Scientist: What surface does this antibody Fv cover on its target, a GIY-YIG nuclease family protein from Chryseobacterium?

The target sequence, possibly a single domain, is: MCFCYILYSKSLDKYYVGSSCEDLQERLRKHLSNHKGYTSKTKDWIIVYFEEFPDKSSAYKRELQIKSWKSKIKILGLLKNSTG

The starting Fv is: VH: EVQLLESGGGLVQPGGSLRLSCAASGFTFSDHVMSWVRQAPGKGLEWVSSILTRVGVAYYADSVKGRFTISRDNSKNTLYLQMNSLRAEDTAVYYCARGKNKGSLLHNPLDVWGQGTTVTVSS VL: QAVLTQPASLSASPGASASLTCTLRSGISVGNYDIYWYQQKPGSPPQYLLRYYSDSDKQQGSGVPSRFSGSKDASANAGILLISGLQSEDEADYYCMITDGSDNVFGGGTKLTVL

Folding the sequences together gives this model.
């Protein structure tokens, strides 16, 4: 299965949205060890939300949808009110 | 119909270990974040640990990091708390609790609680 | 300095209103937090009551009567649980909670006595 997931950094007070078909713990480990990209700015990223999808393209479509909000408030609304 | 039932509490000496269990029924266990919250005698509530049950990602209060391990068995709808290097200040009722919102670790109120299991750490 | 401070006890008469406060420490602002409220009766586990962020962003727990409501007092840096039309069954301990990073942080609780 594939995931659309959200990371949060307390030190930056920022969210990162991604998608992957690999194990989420392994995906997080790669984010924390990565020298490049958005999540390389700090090591305190945690997984705070995820949704499950049957394939890569549907998980990626959801990632793009959430990124299109360009809104921390809408991301918080998703976390507070998710019913799955 | 949604139920959580804790077990595994008891009397243990300082430095000892216990494993708590929480049997869940009446809901899709792997859809919810599960948490342990404790309450020392005559005191308030203290969050201990939470786990994203689907994927096994877990987080801990600083007071228990390195000593406690939260885990689950999704095939048995059961949450666990392995407690090592127990101290007198770990004496409490331990509650198993379900996060209301699916897929969310934080910003997730605990809408179903078990009756608790008592851990006493004393010589 | 505790993150959340609640008065240890409060008394009110049946039929009156009780206003329970949850004060955030200096350095953080109540306007930036969802305030979650729980009720705990003697010998029982806590029960979720409600969440309050703003009048347009709040949530009542399942089965929780509308006489329970949340608000904030920005000048006091506090969340508030209002219980109107007090009944004897409202006698309980009440806890507030916020989320801070990966942590859930509870207040110390207020014992409400209905006399």
């Amino acid at each position: 299965m594939c995931f659309c997931y959200i990371l949060y950094s307390k030190s930056l007070d920022k969210y990162y949205v991604g998608s992957s078909c690999e194990d989420l713990q392994e995906r997080l480990r790669k984010h924390l060890s990565n020298h490049k990209g958005y999540t390389s700015k700090t090591k305190d990223w945690i997984i705070v939300y995820f949704e499950e999808f049957p394939d890569k393209s549907s998980a990626y479509k959801r990632e793009l949808q959430i990124k299109s909000w360009k809104s921390k408030i809408k991301i918080l609304g998703l976390l507070k009110n998710s019913t799955g | 119909e949604v139920q959580l039932l804790e077990s595994g509490g008891g009397l243990v000496q300082p430095g000892g270990s216990l494993r708590l269990s929480c049997a869940a029924s009446g809901f899709t266990f792997s859809d919810h974040v599960m948490s342990w919250v404790r309450q020392a005698p005559g005191k308030g509530l203290e969050w201990v640990s939470s786990i994203l049950t689907r994927v096994g990602v877990a987080y801990y209060a600083d007071s228990v990091k390195g000593r406690f391990t939260i885990s689950r068995d999704n095939s048995k709808n059961t949450l666990y708390l392995q407690m090592n290097s127990l101290r007198a200040e770990d004496t409490a009722v331990y509650y198993c609790a379900r996060g209301k919102n699916k897929g969310s670790l934080l910003h997730n109120p605990l809408d179903v609680w078990g009756q608790g299991t008592t851990v006493t750490v004393s010589s | 300095q505790a993150v959340l401070t609640q008065p240890a006890s409060l008394s009110a008469s049946p039929g009156a209103s009780a206003s329970l406060t949850c004060t955030l420490r200096s350095g953080i602002s109540v306007g930036n937090y969802d305030i979650y409220w729980y009720q705990q009766k003697p010998g029982s586990p806590p029960q979720y009551l409600l969440r309050y962020y703003s009048d347009s962003d709040k949530q009542q727990g399942s089965g929780v009567p509308s006489r329970f409501s949340g608000s904030k007092d920005a000048s006091a840096n506090a969340g508030i649980l209002l219980i109107s039309g007090l009944q004897s069954e409202d006698e309980a301990d009440y806890y507030c909670m916020i989320t801070d990073g990966s942590d859930n942080v509870f207040g110390g609780g207020t014992k409400l006595t209905v006399l």

Colleague: It covers a largely hydrophobic stretch of strand, the neighboring helices and the C-terminal tail. The heavy chain's CDR-H2 and CDR-H3 loops lie along target Ile46 to Phe50, with salt bridges from the Fv reaching target Lys10, Glu52 and Lys80. Numbering is sequential along each chain. All structures and shifts in binding here come from computation, not experiment.

Scientist: With the starting design as the reference, how does heavy p.Tyr59Lys + p.Leu106Arg fare?

Colleague: It is predicted to diminish binding greatly. In the reference, heavy Tyr59 rests on target Ile46 and hydrogen-bonds to the Ile47 backbone, while heavy Leu106 touches target Val48. The variant cannot be placed reliably. Positive charges probably suit this hydrophobic patch poorly, though neither replacement can be blamed alone.

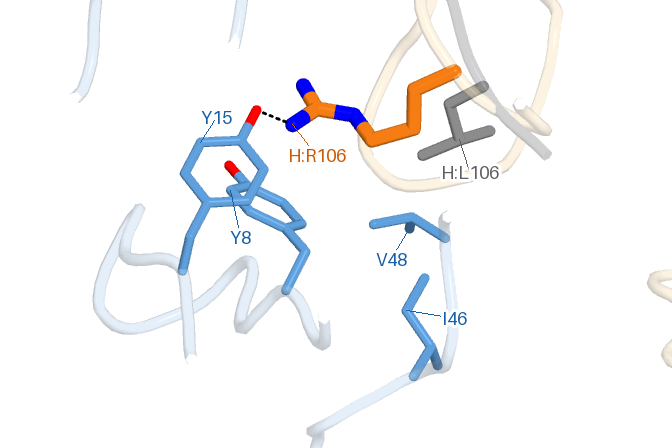
Heavy p.Leu106Arg is shown near target Tyr8, Tyr15, Ile46 and Val48, with the old side chain gray, the new one orange and target residues blue. Throughout, dashed lines are the polar contacts of just the one model drawn; a bond that most other predictions lack is treated as absent in the text.

Scientist: What about heavy p.Asp31Tyr + p.Leu52Phe + p.Lys102Pro?

Colleague: That variant outperforms in silico and becomes the reference. Heavy Phe52 keeps leucine's contacts with target Ile47 and Phe50 and adds Val48. Heavy Pro102 loses a backbone hydrogen bond to target Ser82 but retains another, and still lies against Thr83 and Gly84. Heavy position 31 has no lasting contact either way. Fuller packing or a stiffer loop could help, but the contributions are inseparable.

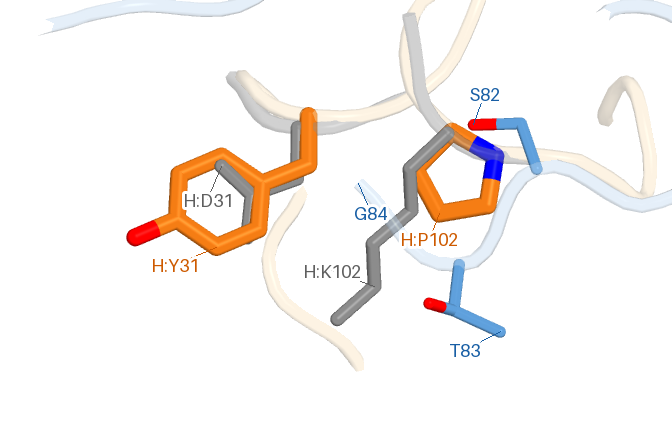
Heavy p.Lys102Pro + p.Asp31Tyr is shown with target Ser82, Thr83 and Gly84.

Scientist: And heavy p.His107Tyr?

Colleague: Predicted binding is essentially unchanged, so the reference stays. Either ring sits against target Leu76, Leu79 and Lys80, suggesting that tyrosine offers this helix nothing extra.

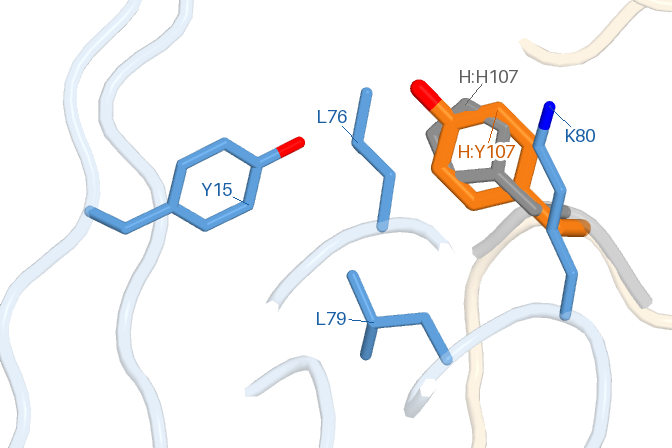
Heavy p.His107Tyr appears beside target Tyr15, Leu76, Leu79 and Lys80.

Scientist: What happens with heavy p.Phe52Tyr + heavy p.Arg54Ala + light p.Asp34Glu?

Colleague: It underperforms badly in silico. In the reference, heavy Phe52 covers hydrophobic strand residues, heavy Arg54 leans on target Phe50 and forms a salt bridge with Glu52, and light Asp34 pairs with target Lys80. No trustworthy arrangement emerges for the variant. Losing arginine's charge is a plausible cause, but the added hydroxyl or longer acid could also matter.

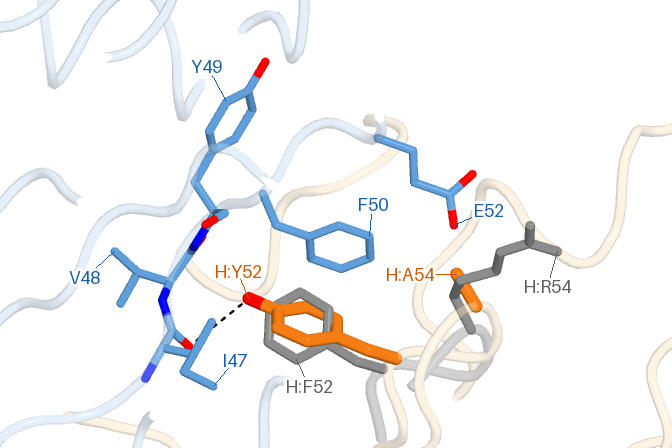
Heavy p.Phe52Tyr + p.Arg54Ala is shown with target Ile47 through Phe50 and Glu52.

Scientist: How about light p.Ser102Leu, in CDR-L3?

Colleague: This replacement is predicted to diminish binding. Serine only grazes target Ile46, whereas leucine settles against it. However, heavy Val55, Val57 and His107 lose contact with target Phe50, Ile47 and Leu79, respectively. The added bulk may nudge the heavy chain out of place.

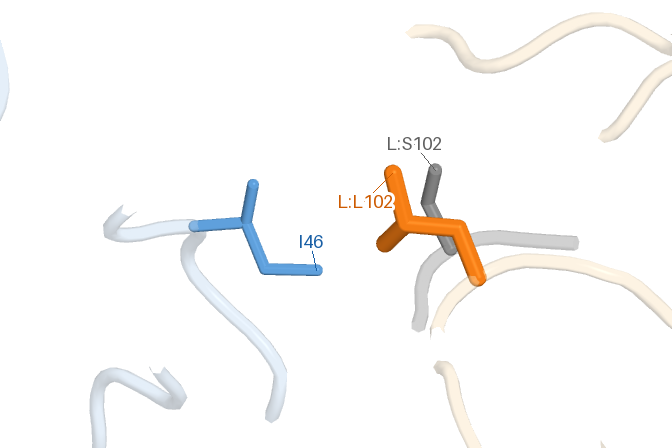
Light p.Ser102Leu appears next to target Ile46.

Scientist: And heavy p.Leu106Phe?

Colleague: It underperforms in silico. Leucine touches target Tyr8 and Val48, and phenylalanine additionally reaches Ile46 and Leu79, while heavy Asn101 parts from target Ser82. The contacts don't readily explain the result, although the ring may crowd the site.

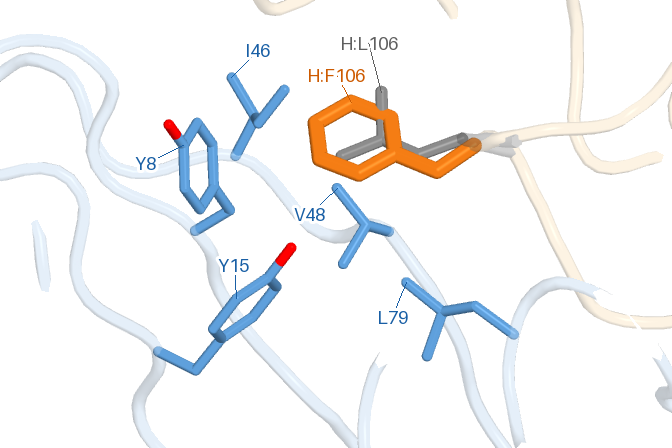
Heavy p.Leu106Phe is shown among target Tyr8, Tyr15, Ile46, Val48 and Leu79.

Scientist: What does heavy p.Gly103Leu do?

Colleague: It is predicted to boost binding, and it joins the reference. Glycine's backbone hydrogen bond with target Phe50 gives way to leucine contact with target Tyr49. Heavy Pro102 loses its hydrogen bond to target Ser82, and heavy Ser104 leaves target Tyr49. Added hydrophobic surface or reduced loop flexibility may outweigh those losses.

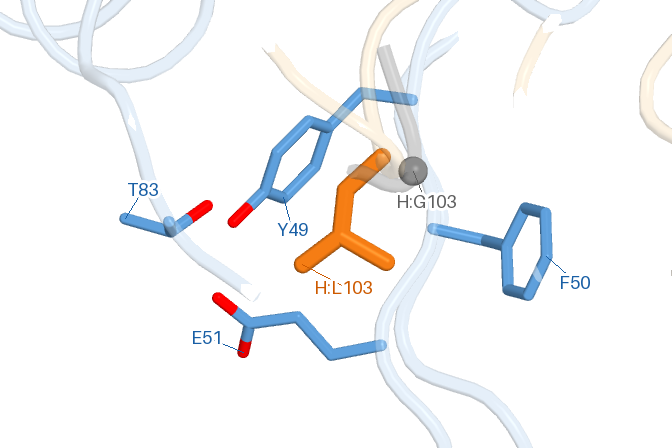
Heavy p.Gly103Leu appears with target Tyr49, Phe50, Glu51 and Thr83.

Scientist: What of heavy p.Ser104Met + light p.Tyr36Asp?

Colleague: The pair is predicted to diminish binding sharply. Heavy Ser104 hydrogen-bonds to the backbone of target Leu79. Methionine touches target Tyr49, Leu79 and Lys80 but lacks that bond, and heavy Asn101, Leu103 and His107 all lose contacts. A small hydroxyl side chain may hold this loop in place. Light position 36 has no consistent target contact before or after, but could act through the Fv's own structure.

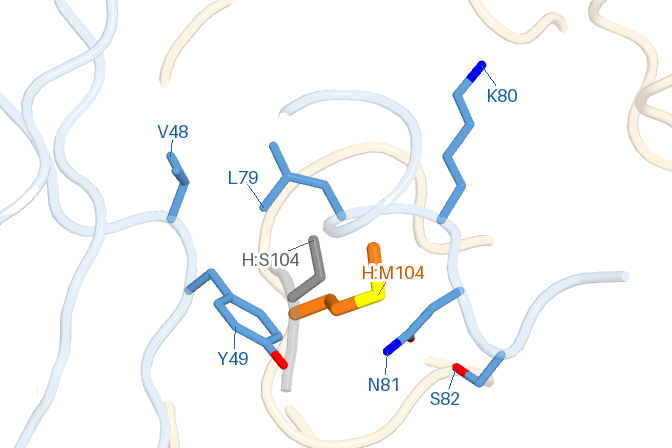
Heavy p.Ser104Met is shown with target Val48, Tyr49 and Leu79 through Ser82.

Scientist: How does heavy p.His107Phe compare?

Colleague: It comes out about level in silico and isn't kept. In the current reference, histidine meets target Leu76 and Leu79. Phenylalanine adds target Lys80, while heavy Arg54 loses its packing against target Glu52. The helix seems to accept different rings.

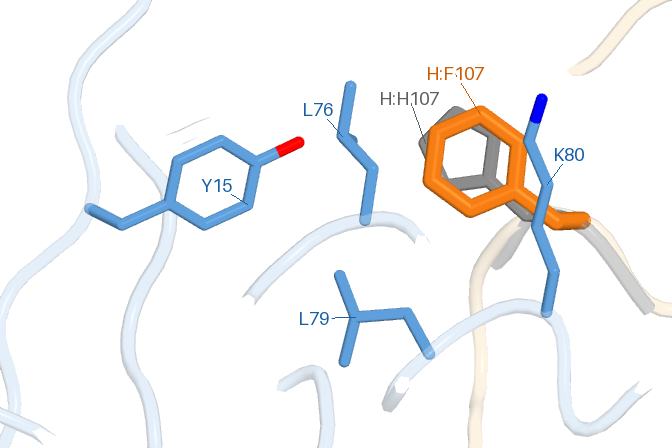
Heavy p.His107Phe appears beside target Tyr15, Leu76, Leu79 and Lys80.

Scientist: And heavy p.His107Tyr + light p.Asn104Leu?

Colleague: Predicted binding hardly moves, and the reference stands. Tyrosine keeps histidine's contacts and adds target Lys80, without evident benefit. Neither residue at light position 104 engages the target steadily.

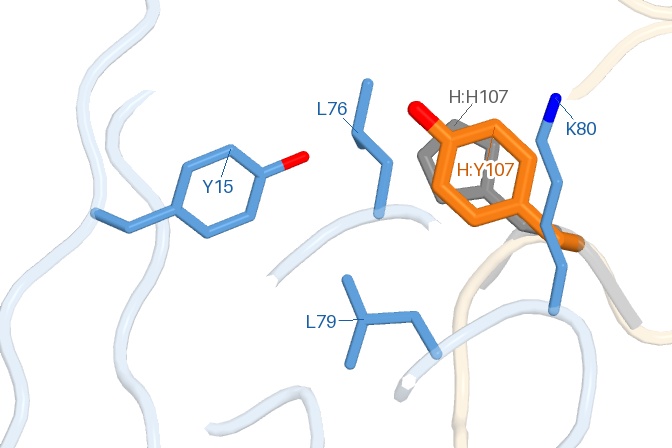
Heavy p.His107Tyr is shown with target Tyr15, Leu76, Leu79 and Lys80.

Scientist: What about heavy p.Arg54Ser?

Colleague: It underperforms by a wide margin in silico. Serine scarcely reaches target Phe50 and Glu52, so arginine's packing and salt bridge disappear. The backbone of heavy Gly56 also loses its hydrogen bond to target Gln25. As a lone replacement, this points to heavy Arg54 as an anchor for CDR-H2.

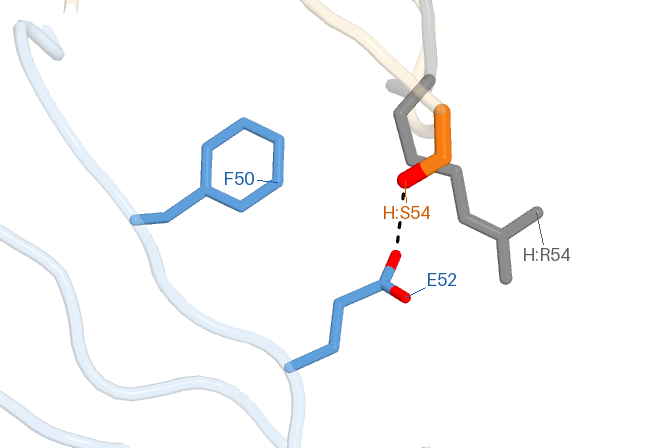
Heavy p.Arg54Ser appears with target Phe50 and Glu52.

Scientist: How does heavy p.Ser104Ile + light p.Gly101Glu turn out?

Colleague: Together they are predicted to diminish binding substantially. Isoleucine touches target Tyr49 and Leu79 but cannot supply serine's hydrogen bond, and neighboring CDR-H3 contacts fall away. Light Gly101 only brushes target Tyr8 and Lys10; glutamate lies against Lys10 but brings its negative charge near target Asp44. The lost bond, the repulsion or both could be responsible.

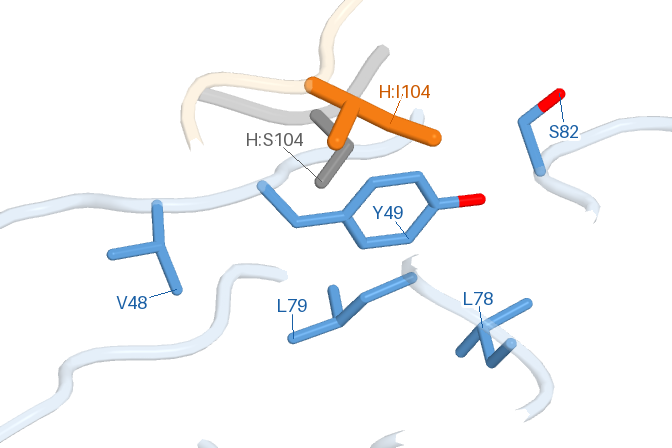
Heavy p.Ser104Ile is shown with target Val48, Tyr49, Leu78, Leu79 and Ser82.

Scientist: And heavy p.Ser30Asn + p.Gly99Leu?

Colleague: This variant outperforms in silico and takes over as the reference. Neither position holds a steady target contact before or after, so the effect looks indirect. Heavy Pro102 and Leu103 regain backbone hydrogen bonds to target Ser82 and Phe50, respectively. Meanwhile, heavy Leu103 leaves target Tyr49, and heavy Asn101 loses its bond to the target Leu79 backbone. CDR-H3 may settle differently, but neither replacement can take sole credit.

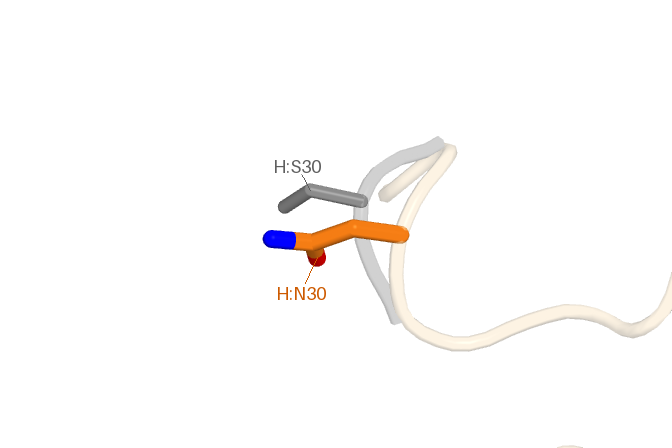
Heavy p.Ser30Asn is shown with no target residue close enough to draw.

Scientist: What comes of heavy p.Arg54Glu + light p.Asp57Lys + light p.Asp100Leu?

Colleague: In silico, it underperforms severely. The original residues form salt bridges with target Glu52, Lys80 and Lys10, respectively. The variant has no dependable placement, but reversing the first two charges and removing the third probably costs attraction and introduces repulsion.

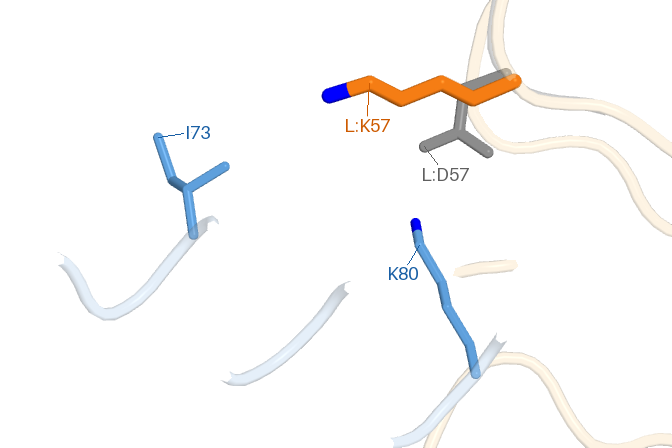
Light p.Asp57Lys, laid onto the earlier design's pose, appears with target Ile73 and Lys80.

Scientist: How about heavy p.Arg54Lys + light p.Asp34Ile?

Colleague: That combination is predicted to diminish binding greatly. Lysine still touches target Phe50 but, despite its charge, misses the Glu52 salt bridge. Isoleucine gives up aspartate's bridge to target Lys80 and hardly reaches it. New hydrogen bonds from light Arg51 to target Lys80 and Asn81 apparently fail to compensate. Either lost bridge could matter.

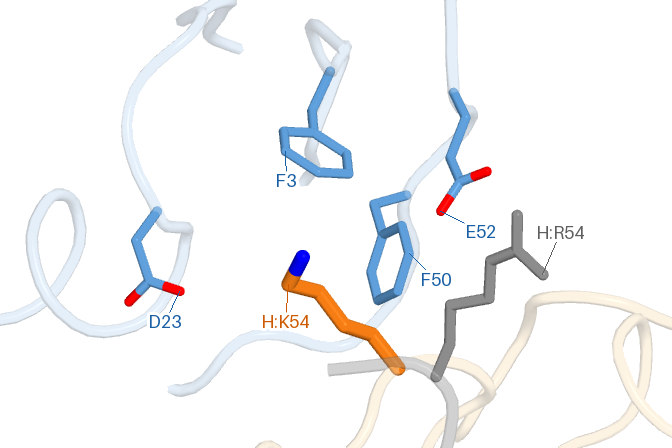
Heavy p.Arg54Lys is shown with target Phe3, Asp23, Phe50 and Glu52.

Scientist: And heavy p.Arg54Trp?

Colleague: It underperforms drastically in silico. No reliable complex emerges, so the new contacts are unknown. Tryptophan cannot reproduce arginine's salt bridge with target Glu52, and bulk alone seems no substitute.

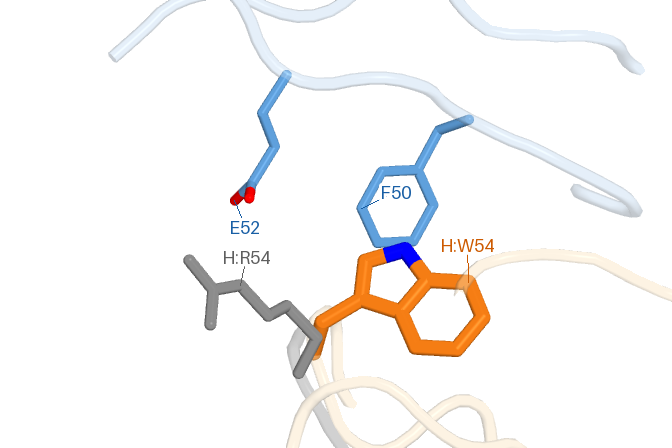
Heavy p.Arg54Trp, laid onto the earlier design's pose, appears with target Phe50 and Glu52.

Scientist: Which design is best overall?

Colleague: The one carrying heavy p.Ser30Asn + p.Asp31Tyr + p.Leu52Phe + p.Gly99Leu + p.Lys102Pro + p.Gly103Leu, with the light chain unchanged. It far outperforms the start in silico, and its interface is modelled with confidence.

Its sequence is: VH: EVQLLESGGGLVQPGGSLRLSCAASGFTFNYHVMSWVRQAPGKGLEWVSSIFTRVGVAYYADSVKGRFTISRDNSKNTLYLQMNSLRAEDTAVYYCARLKNPLSLLHNPLDVWGQGTTVTVSS VL: QAVLTQPASLSASPGASASLTCTLRSGISVGNYDIYWYQQKPGSPPQYLLRYYSDSDKQQGSGVPSRFSGSKDASANAGILLISGLQSEDEADYYCMITDGSDNVFGGGTKLTVL

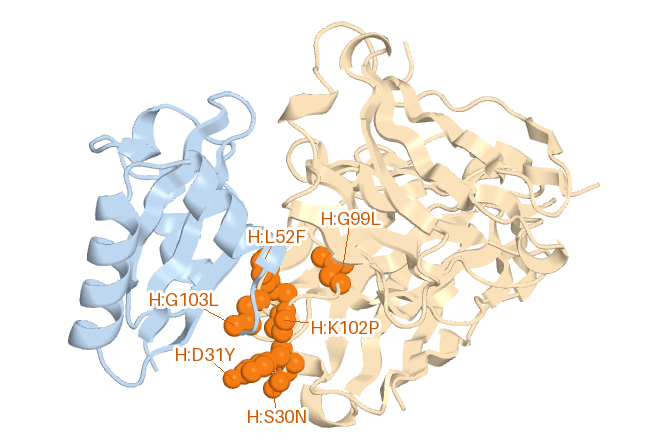
The whole final complex shows the target in pale blue and the binder in pale orange, with side chains that differ from the start as orange spheres.

Scientist: So what does this target want from a binder?

Colleague: The predictions favor hydrophobic cover over target Ile46 to Phe50, supplied by heavy Phe52, Val55, Val57, Tyr59, Leu103, Leu105 and Leu106, along with hydrogen bonds to that strand's backbone. They favor arginine at heavy 54 facing target Glu52, and a ring at heavy 107, where histidine, tyrosine and phenylalanine perform alike.

With less certainty, because the replacements come in groups, they favor a small hydrogen-bond donor at heavy 104, leucine and proline at heavy 99 and 102, and aspartates at light 34, 57 and 100 facing the target's lysines. They argue against broken salt bridges, charges on the hydrophobic patch, and extra bulk at heavy 106 or light 102, even where that bulk adds contacts.